Substitutions in a minibinder against delta-aminolevulinic acid dehydratase

The target is delta-aminolevulinic acid dehydratase from Halieaceae, possibly a single domain of it.

Target sequence: MLRGCFRAEPALGKAAMTRQALLVALLTGFTNVSLADPGDCSCLWQGSFAEVAKNTDAVVLGEVVATRGNAVDLKIESTLHGLAYPNPIRVWMKTGSYCRPEVERFPEESRWVMALFRIEADAAENFDPATPNQSYGRPFDYRLSGCGGYHLRVNGDTVKGNLVPGMTRWDQEPEMTPVLLEVVTAFLKGRASSEDLKSASEEDPALKALMLDTRTFLRGQSDYLDDDAVMEDEETVGQKDSAAP

Starting binder, 67 residues: MSFIDKLLKVLKKRYKADRVELESEEPVTEYVRDVYIKIYRKGKIRKIKLRLLKLESGDWIPIKMES

The two are predicted to dock like this:
């Protein structure tokens, strides 16, 4: 009976063999199944940072202090938009088919601006029947979307990333002039437009030099304003400044 | 000293100018203004337009330049 006729009952003993063959075929099929490349993301591109950041629950400047499986602990240096708490926060990254960046992109000690959604207690993404809440995200933690310019790399007091409209979709490391974090903050507070942010991101060595000189003067460090940065015998300033881009 | 006076001093040193003048200002918003500047050097005049952004500190920085 069980050997020939299981659920396929009619096939009595040999039907049990048939179910075993189906199980083997399924296992074999699974070994050939790489249909869902873990790196592939099927979401629509939602826009650059300038287009998406204000619609998130929080935008934070922070440092990665720990990696926790597919999540990072981010020590918040400042909150640029919205509210994020506690500190550090946990930010959940790619797992399965979720369109989030890979956790390996955010090594310990790296600094980022992240535009984050809070994981709600009853949100559908809080329920993974196979791995409840641990791989998917915990209620009241945060998640980082990969479907737009939701993160910017920080070096010193500047940022790079998919910052403004017109940058290549999915390009999270575009070639660009670094933008002052203070300009990004002004944008988030509604004091600078998307066009202002774009202007700051464009390659303009003369403007960048003037901006730095202006900041140096305001800090009382006027010694940095001496004439060797001007174009005289330095008509090759563009040549020497070419090492900066 | 006003921010504009400081900016004119920065420009004078940077361009090795004989004189730098504010030609006009145009407020764009409470936090953004355009300034039109003449730079005089060795009998030549260079005109530039700067877009200035007001930071949270209250200080202004140039974020766009046109010649």
């Amino acid at each position: 009976m069980l050997r020939g006729c299981f659920r396929a009952e009619p096939a009595l003993g040999k039907a049990a063999m048939t179910r075993q063959a189906l199980l083997v075929a399924l296992l074999t099929g699974f070994t050939n199944v790489s249909l869902a490349d873990p790196g592939d993301c099927s979401c629509l591109w939602q826009g650059s940072f300038a287009e998406v950041a204000k619609n998130t629950d929080a935008v934070v400047l922070g440092e990665v202090v720990a990696t926790r499986g597919n999540a990072v602990d981010l020590k918040i240096e400042s909150t640029l938009h919205g509210l994020a708490y506690p500190n550090p926060i946990r930010v959940w990254m790619k797992t399965g088919s979720y369109c989030r960046p890979e956790v390996e992109r955010f090594p310990e000690e790296s600094r980022w601006v992240m535009a984050l959604f809070r994981i709600e207690a009853d949100a559908a993404e809080n329920f993974d029947p196979a791995t409840p809440n641990q791989s998917y995200g915990r209620p009241f933690d945060y998640r980082l979307s990969g479907c737009g310019g939701y993160h910017l790399r920080v070096n010193g007091d500047t940022v790079k990333g998919n910052l403004v409209p017109g940058m290549t979709r999915w390009d999270q490391e575009p070639e660009m002039t670094p933008v002052l974090l203070e300009v990004v903050t002004a944008f988030l507070k509604g004091r600078a437009s998307s066009e202002d942010l774009k202007s700051a991101s464009e390659e303009d060595p003369a403007l960048k030099a003037l901006m730095l000189d202006t900041r140096t003067f305001l800090r009382g460090q006027s010694d940095y304003l001496d004439d060797d940065a001007v174009m005289e015998d330095e008509e090759t300033v563009g040549q020497k400044d070419s090492a900066a881009p | 000293m006003s921010f504009i006076d400081k900016l004119l001093k920065v420009l004078k040193k940077r361009y090795k100018a004989d004189r730098v003048e504010l030609e006009s200002e145009e407020p764009v918003t409470e936090y953004v203004r355009d300034v039109y500047i003449k730079i005089y050097r060795k009998g030549k005049i260079r005109k530039i337009k700067l877009r200035l952004l007001k930071l949270e500190s209250g200080d202004w920085i140039p974020i766009k330049m046109e010649s």

All structures and binding outcomes here are computer predictions, not measurements.

1. The first round combines M1S, F3E and R51Y. Binder M1 has no lasting hold on the target, loop residue F3 rests against target L218, and strand residue R51 forms a salt bridge with target D196. The predicted binding outlook is positive, and this variant becomes the baseline. None of the new side chains keeps a contact, but binder I61 now meets target T214 and binder K9 pairs with target D227. The old contacts appear dispensable, though no single substitution can take the credit.

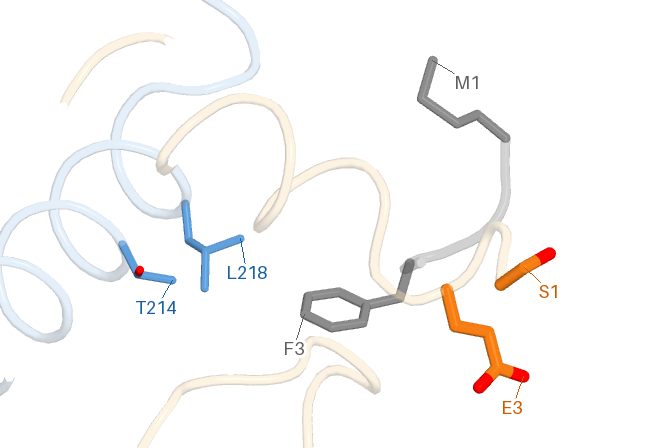
F3E and M1S near target T214 and L218, with old side chains gray, new ones orange and target residues blue. The close-ups each come from a single predicted structure, whose polar contacts are dashed; the discussion ignores those that don't recur across predictions.

2. L11I alters a residue in the binder's helix that leans on target L210. The predicted call is enhanced binding, so I11 joins the baseline. Isoleucine still touches L210, while a few contacts elsewhere lapse, including the new K9 salt bridge. Its branching nearer the backbone may suit this hydrophobic spot, but the contacts do not explain the gain.

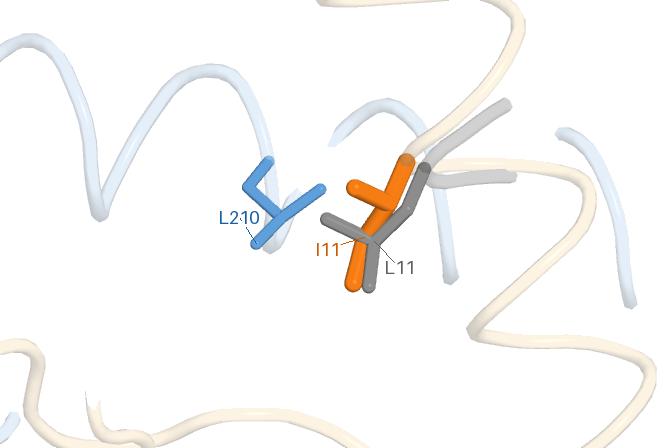
L11I beside target L210.

3. This round brings V35A, K42G and M65K. Binder V35 and K42 stay clear of the target, while M65, on the last strand, lies against target A206, L207 and L210. The expected effect on affinity is detrimental, and the baseline stays. K65 keeps A206 and L207 but loses L210. A charged tip probably suits this nonpolar patch poorly, although the other substitutions could affect the binder's fold.

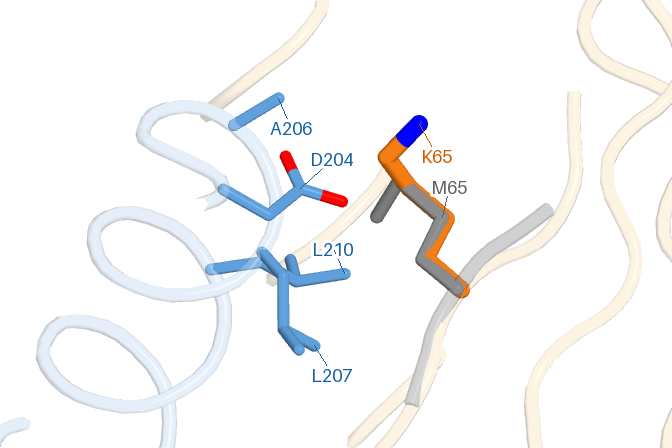
M65K with target D204, A206, L207 and L210.

4. Next are L7I, K9M and L53V. In the binder's helix, L7 grazes target T214 and K9 grazes target F217; strand residue L53 nestles among target V183, A186 and A192. The variant is predicted to underperform the baseline and is set aside. I7 loses its contact, M9 reaches target F217 and L225, and V53 retains only A192. Valine may be too short for this site, though it is not tested alone.

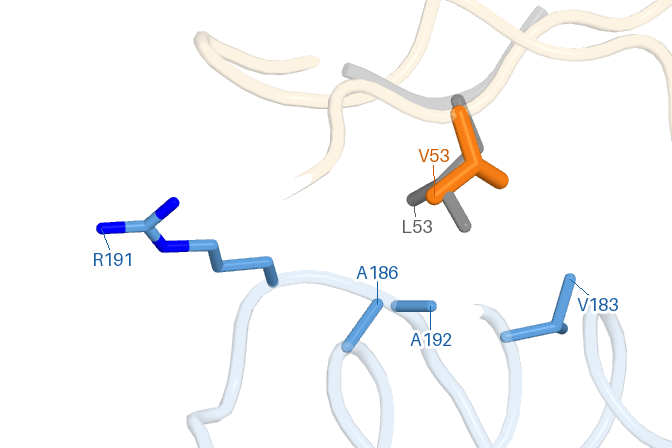
L53V with target V183, A186, R191 and A192.

5. W60L replaces a tryptophan on the binder's last strand that only brushes target T214. The modelled grip is about as tight as before, and the baseline keeps W60. Leucine brushes T214 too, suggesting that the large ring adds little to the interface.

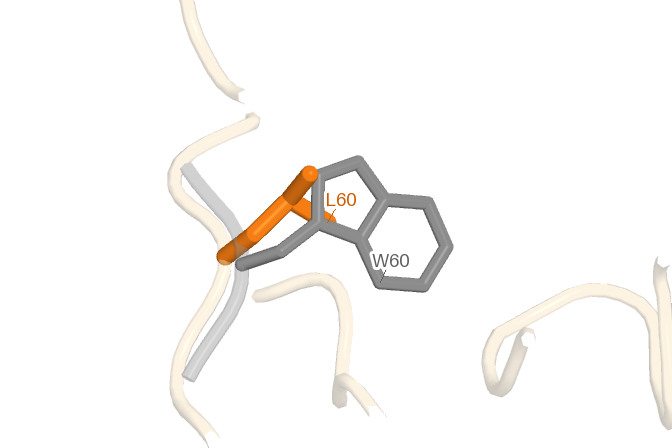
W60L, with no target residue near enough to be drawn.

6. K6R, Y31N and P62R arrive together. Binder K6 lies along target F217 and L218, Y31 against target R191, and P62 amid target L207, L210, M211 and T214. With these swapped in, the design is predicted to be a much weaker binder, and they are discarded. No reliable bound arrangement emerges. A long, charged arginine in proline's largely hydrophobic niche is a plausible cause, but the other substitutions may contribute.

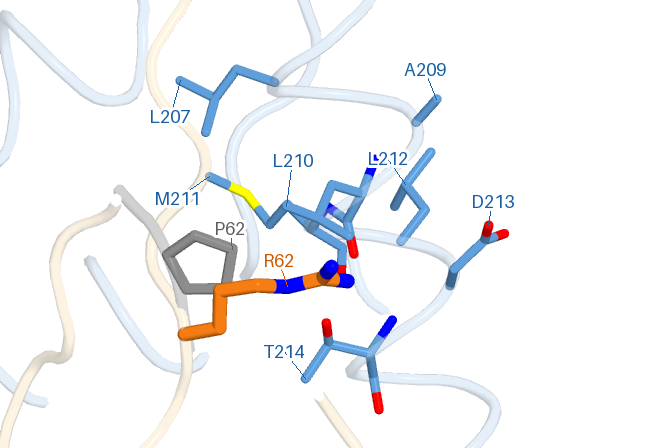
P62R, overlaid on the baseline's pose, with target L207, L210, M211 and T214.

7. L53Y changes the binder leucine seated among target V183, A186 and A192. The computed binding outlook is strongly negative, so L53 stays. The variant cannot be placed on the target with confidence. The site probably lacks room for a rigid aromatic ring with a polar tip.

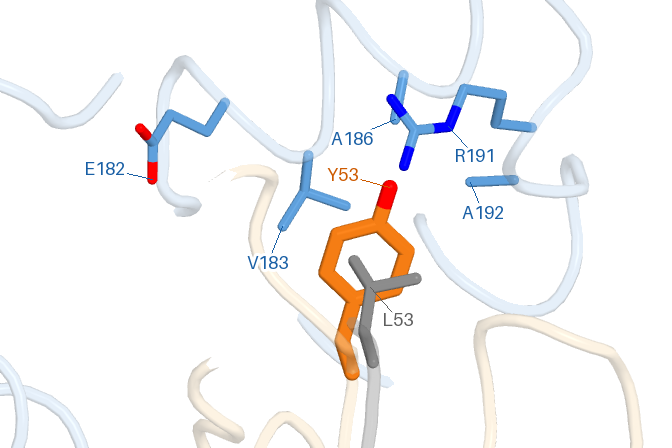
L53Y with target E182, V183, A186, R191 and A192.

8. L7K, I11T and R14I all fall in the binder's helix. L7 skims target T214, I11 touches target L210, and R14 forms a salt bridge with target D213. The predicted call is sharply reduced binding, and the baseline stands. K7 still skims T214, T11 hardly reaches L210, and I14 exchanges the salt bridge for contact with target A209 and L210. Binder V10 also loses target T214 and F217. Less hydrophobic cover and the missing charge pair may together loosen the helix.

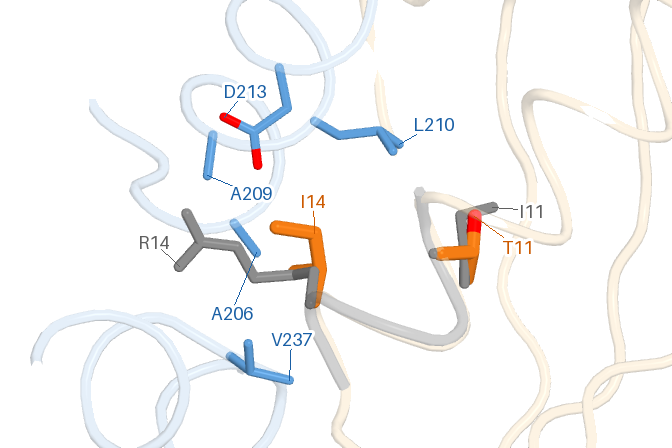
R14I and I11T with target A209, L210 and D213, the baseline binder overlaid on the new pose.

9. This round makes E56S, D59E and I63M. Binder E56 pairs with the charge of target K189, and D59 touches target L218. Binder I63 lies against target D196 and shares a backbone hydrogen bond with target A200. The expected effect on affinity is severely detrimental, and nothing carries forward. No dependable pose is found. Serine cannot form the salt bridge and methionine may favor the strand less than isoleucine, but their effects cannot be separated from that of D59E.

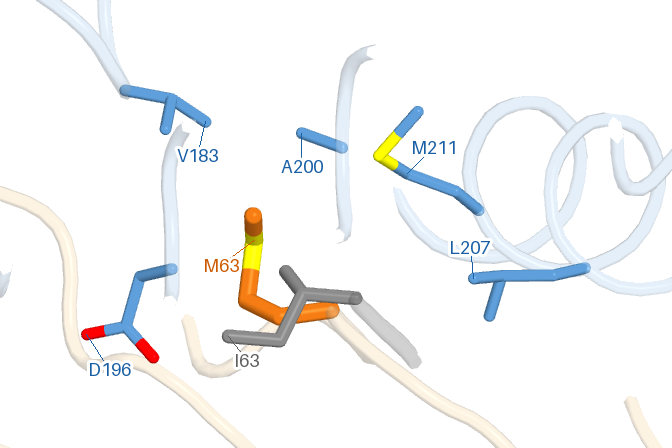
I63M with target V183, D196, A200, L207 and M211.

10. R14N, E56Y and D59E alter the binder's salt bridges to target D213 and K189 and its contact with target L218, respectively. The variant is predicted to fall far short of the baseline and is dropped. The pose shifts: N14 hydrogen-bonds to D213, and Y56 lies against target K189 and R191. E59 gains a salt bridge with target R219 but approaches the like charge of target E182. That repulsion and the loss of the original charge pairs plausibly outweigh the new contacts.

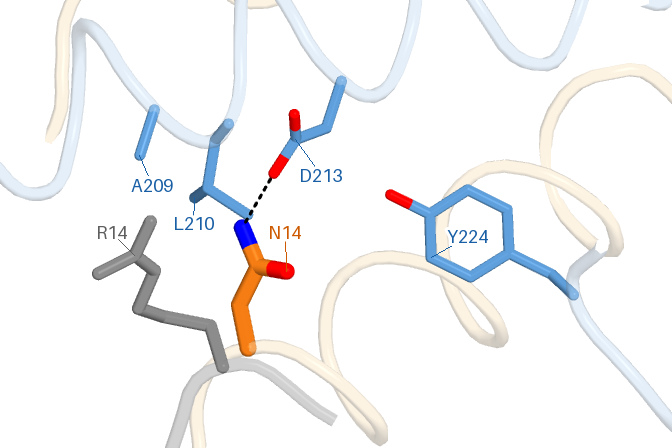
R14N with target A209, L210, D213 and Y224.

11. Next come L7Q, E56W and M65N. Binder L7 lightly touches target T214, E56 pairs with target K189, and M65 covers target A206, L207 and L210. The modelled grip is far looser than before, so the baseline holds. The complex has no trustworthy pose. Removing a salt bridge while making hydrophobic positions polar could account for this, with the share of each unknown.

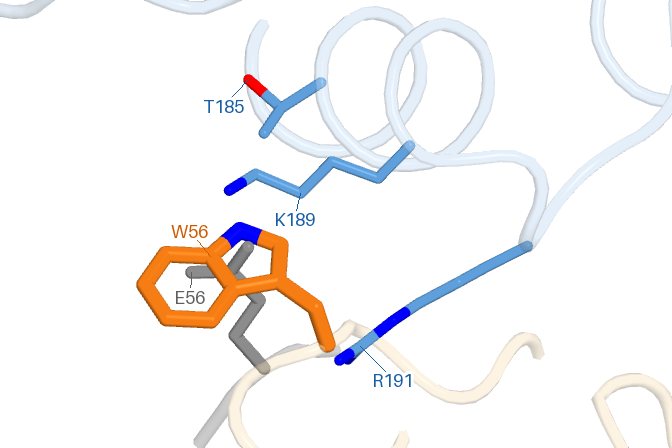
E56W, overlaid on the baseline's pose, with target T185, K189 and R191.

12. Y31F removes the hydroxyl from a binder loop residue resting against target R191. With it swapped in, the design is predicted to bind much like the baseline, which keeps Y31. Phenylalanine preserves the R191 contact, so the hydroxyl appears unnecessary.

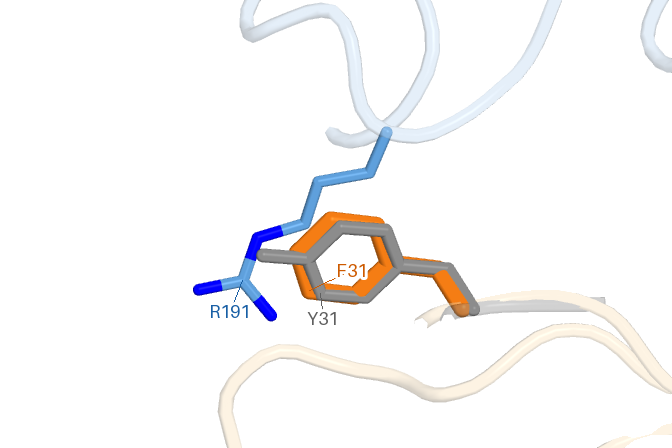
Y31F beside target R191.

13. V10L lengthens a binder helix residue that sits against target D213, T214 and F217. The predicted binding outlook is very poor, and V10 stays. Leucine touches the same residues, but binder I11 and M65 both lose target L210, even as R14 gains it. The extra bulk may disturb how the binder settles around that leucine.

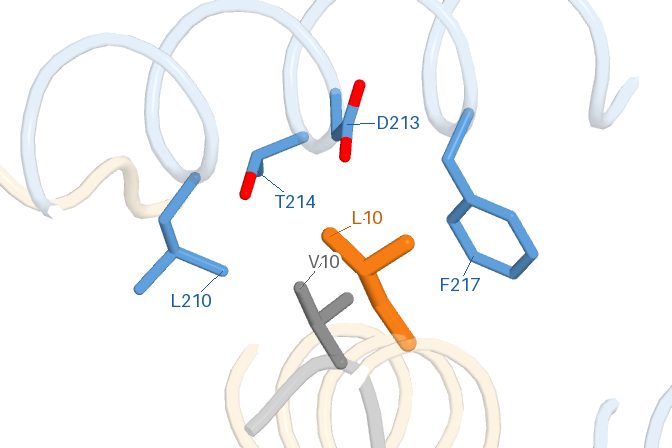
V10L with target L210, D213, T214 and F217.

14. Y31I returns to the binder tyrosine beside target R191. The predicted call is greatly reduced binding, and the substitution is left behind. Isoleucine still touches R191, while binder L53 loses target A186. Since phenylalanine is tolerated, a flat aromatic face probably matters here, perhaps because it lies well against arginine.

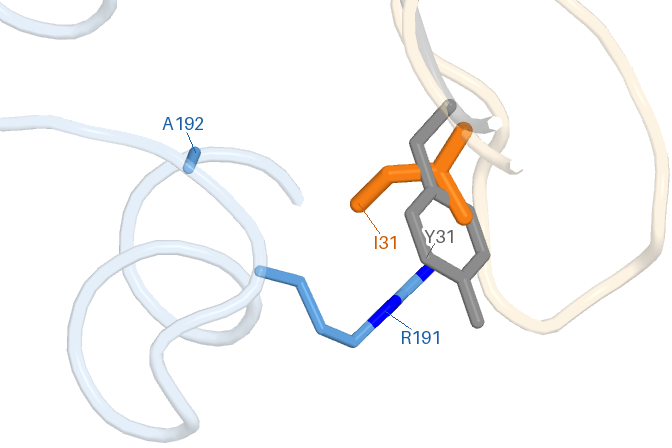
Y31I with target R191 and A192.

15. L55R replaces a binder strand leucine that rests on target E182. The expected effect on affinity is strongly detrimental, so L55 remains. Arginine forms a salt bridge with E182 and reaches target L218, but nearby binder L53 loses target A192. An exposed charge pair may be poor compensation for disturbed hydrophobic packing.

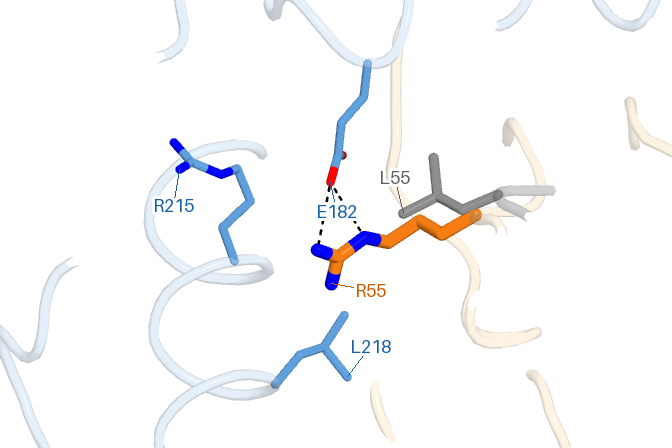
L55R with target E182, R215 and L218.

16. K6E, K13E and L50K each change a charge. Binder K6 lies on target F217 and L218, K13 forms a salt bridge with target E232, and L50 touches target L210. The variant is predicted to trail the baseline by a wide margin and is not kept. No convincing pose results. E13 could repel E232, and K50 would bring charge to a hydrophobic patch, but no substitution is isolated.

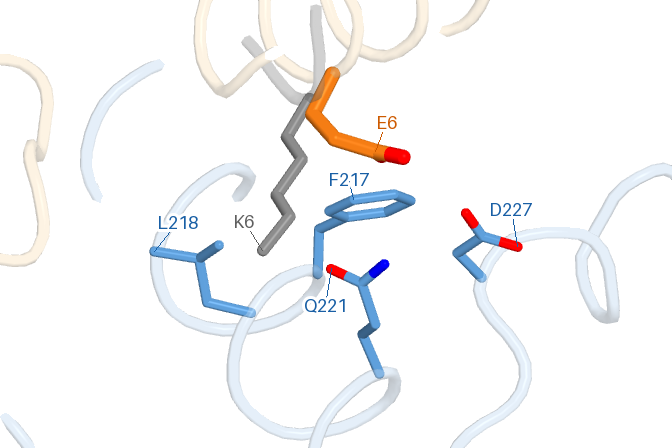
K6E, overlaid on the baseline's pose, with target F217, L218, Q221 and D227.

17. L53N puts a polar amide where the binder's leucine meets target V183, A186 and A192. The modelled grip is much looser than before, and the baseline is unchanged. Asparagine hydrogen-bonds to the backbone of target R191 but gives up leucine's hydrophobic contacts. Taken with the tyrosine and valine variants, this suggests that the site needs both leucine's size and its nonpolar character.

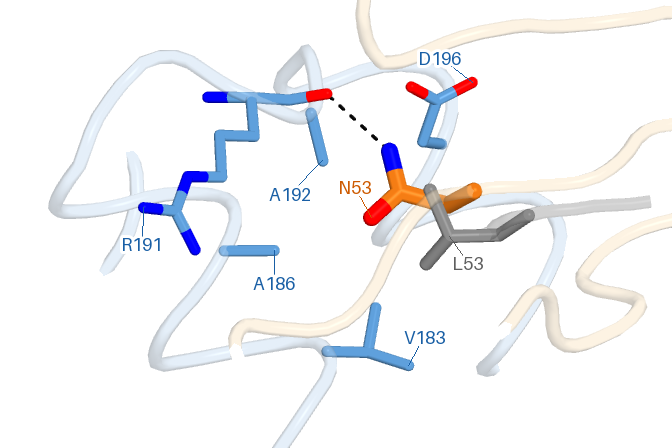
L53N with target V183, A186, R191, A192 and D196.

The best design is the baseline from round 2, carrying M1S, F3E, L11I and R51Y. It is predicted to bind far better than the starting binder, with a confidently modelled interface.

Final sequence: SSEIDKLLKVIKKRYKADRVELESEEPVTEYVRDVYIKIYRKGKIRKIKLYLLKLESGDWIPIKMES

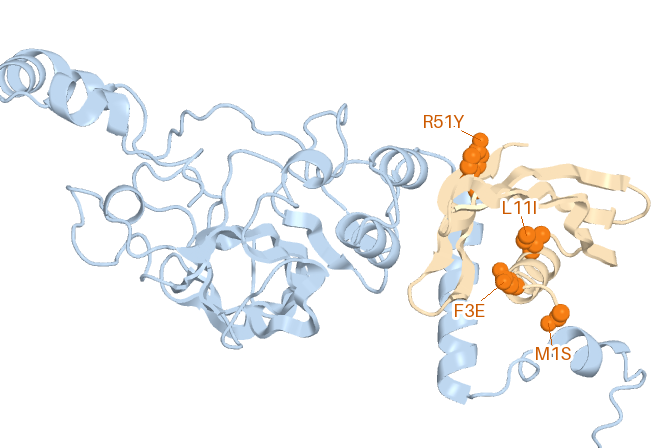
The final complex, with the target pale blue, the binder pale orange and side chains that differ from the start shown as orange spheres.

Against this target, the predictions favor closely fitted hydrophobic side chains along the helical stretch from target A206 to L218. On the binder, that means a compact valine at 10 and isoleucine at 11, with L50, P62 and M65 also gathered around target L210. Near target E182 to A192, they favor leucine at binder positions 53 and 55 and an aromatic ring at 31. They also support keeping the salt bridges from binder K13, R14 and E56 to target E232, D213 and K189, and I63 with its backbone bond to target A200. The evidence for those residues, as for 50, 62 and 65, comes only from combined substitutions. Binder position 60 accepts a smaller side chain.

The predictions disfavor extra bulk at binder positions 10 and 53, a polar residue at 53, and charge in place of hydrophobic packing, even when it brings a new salt bridge.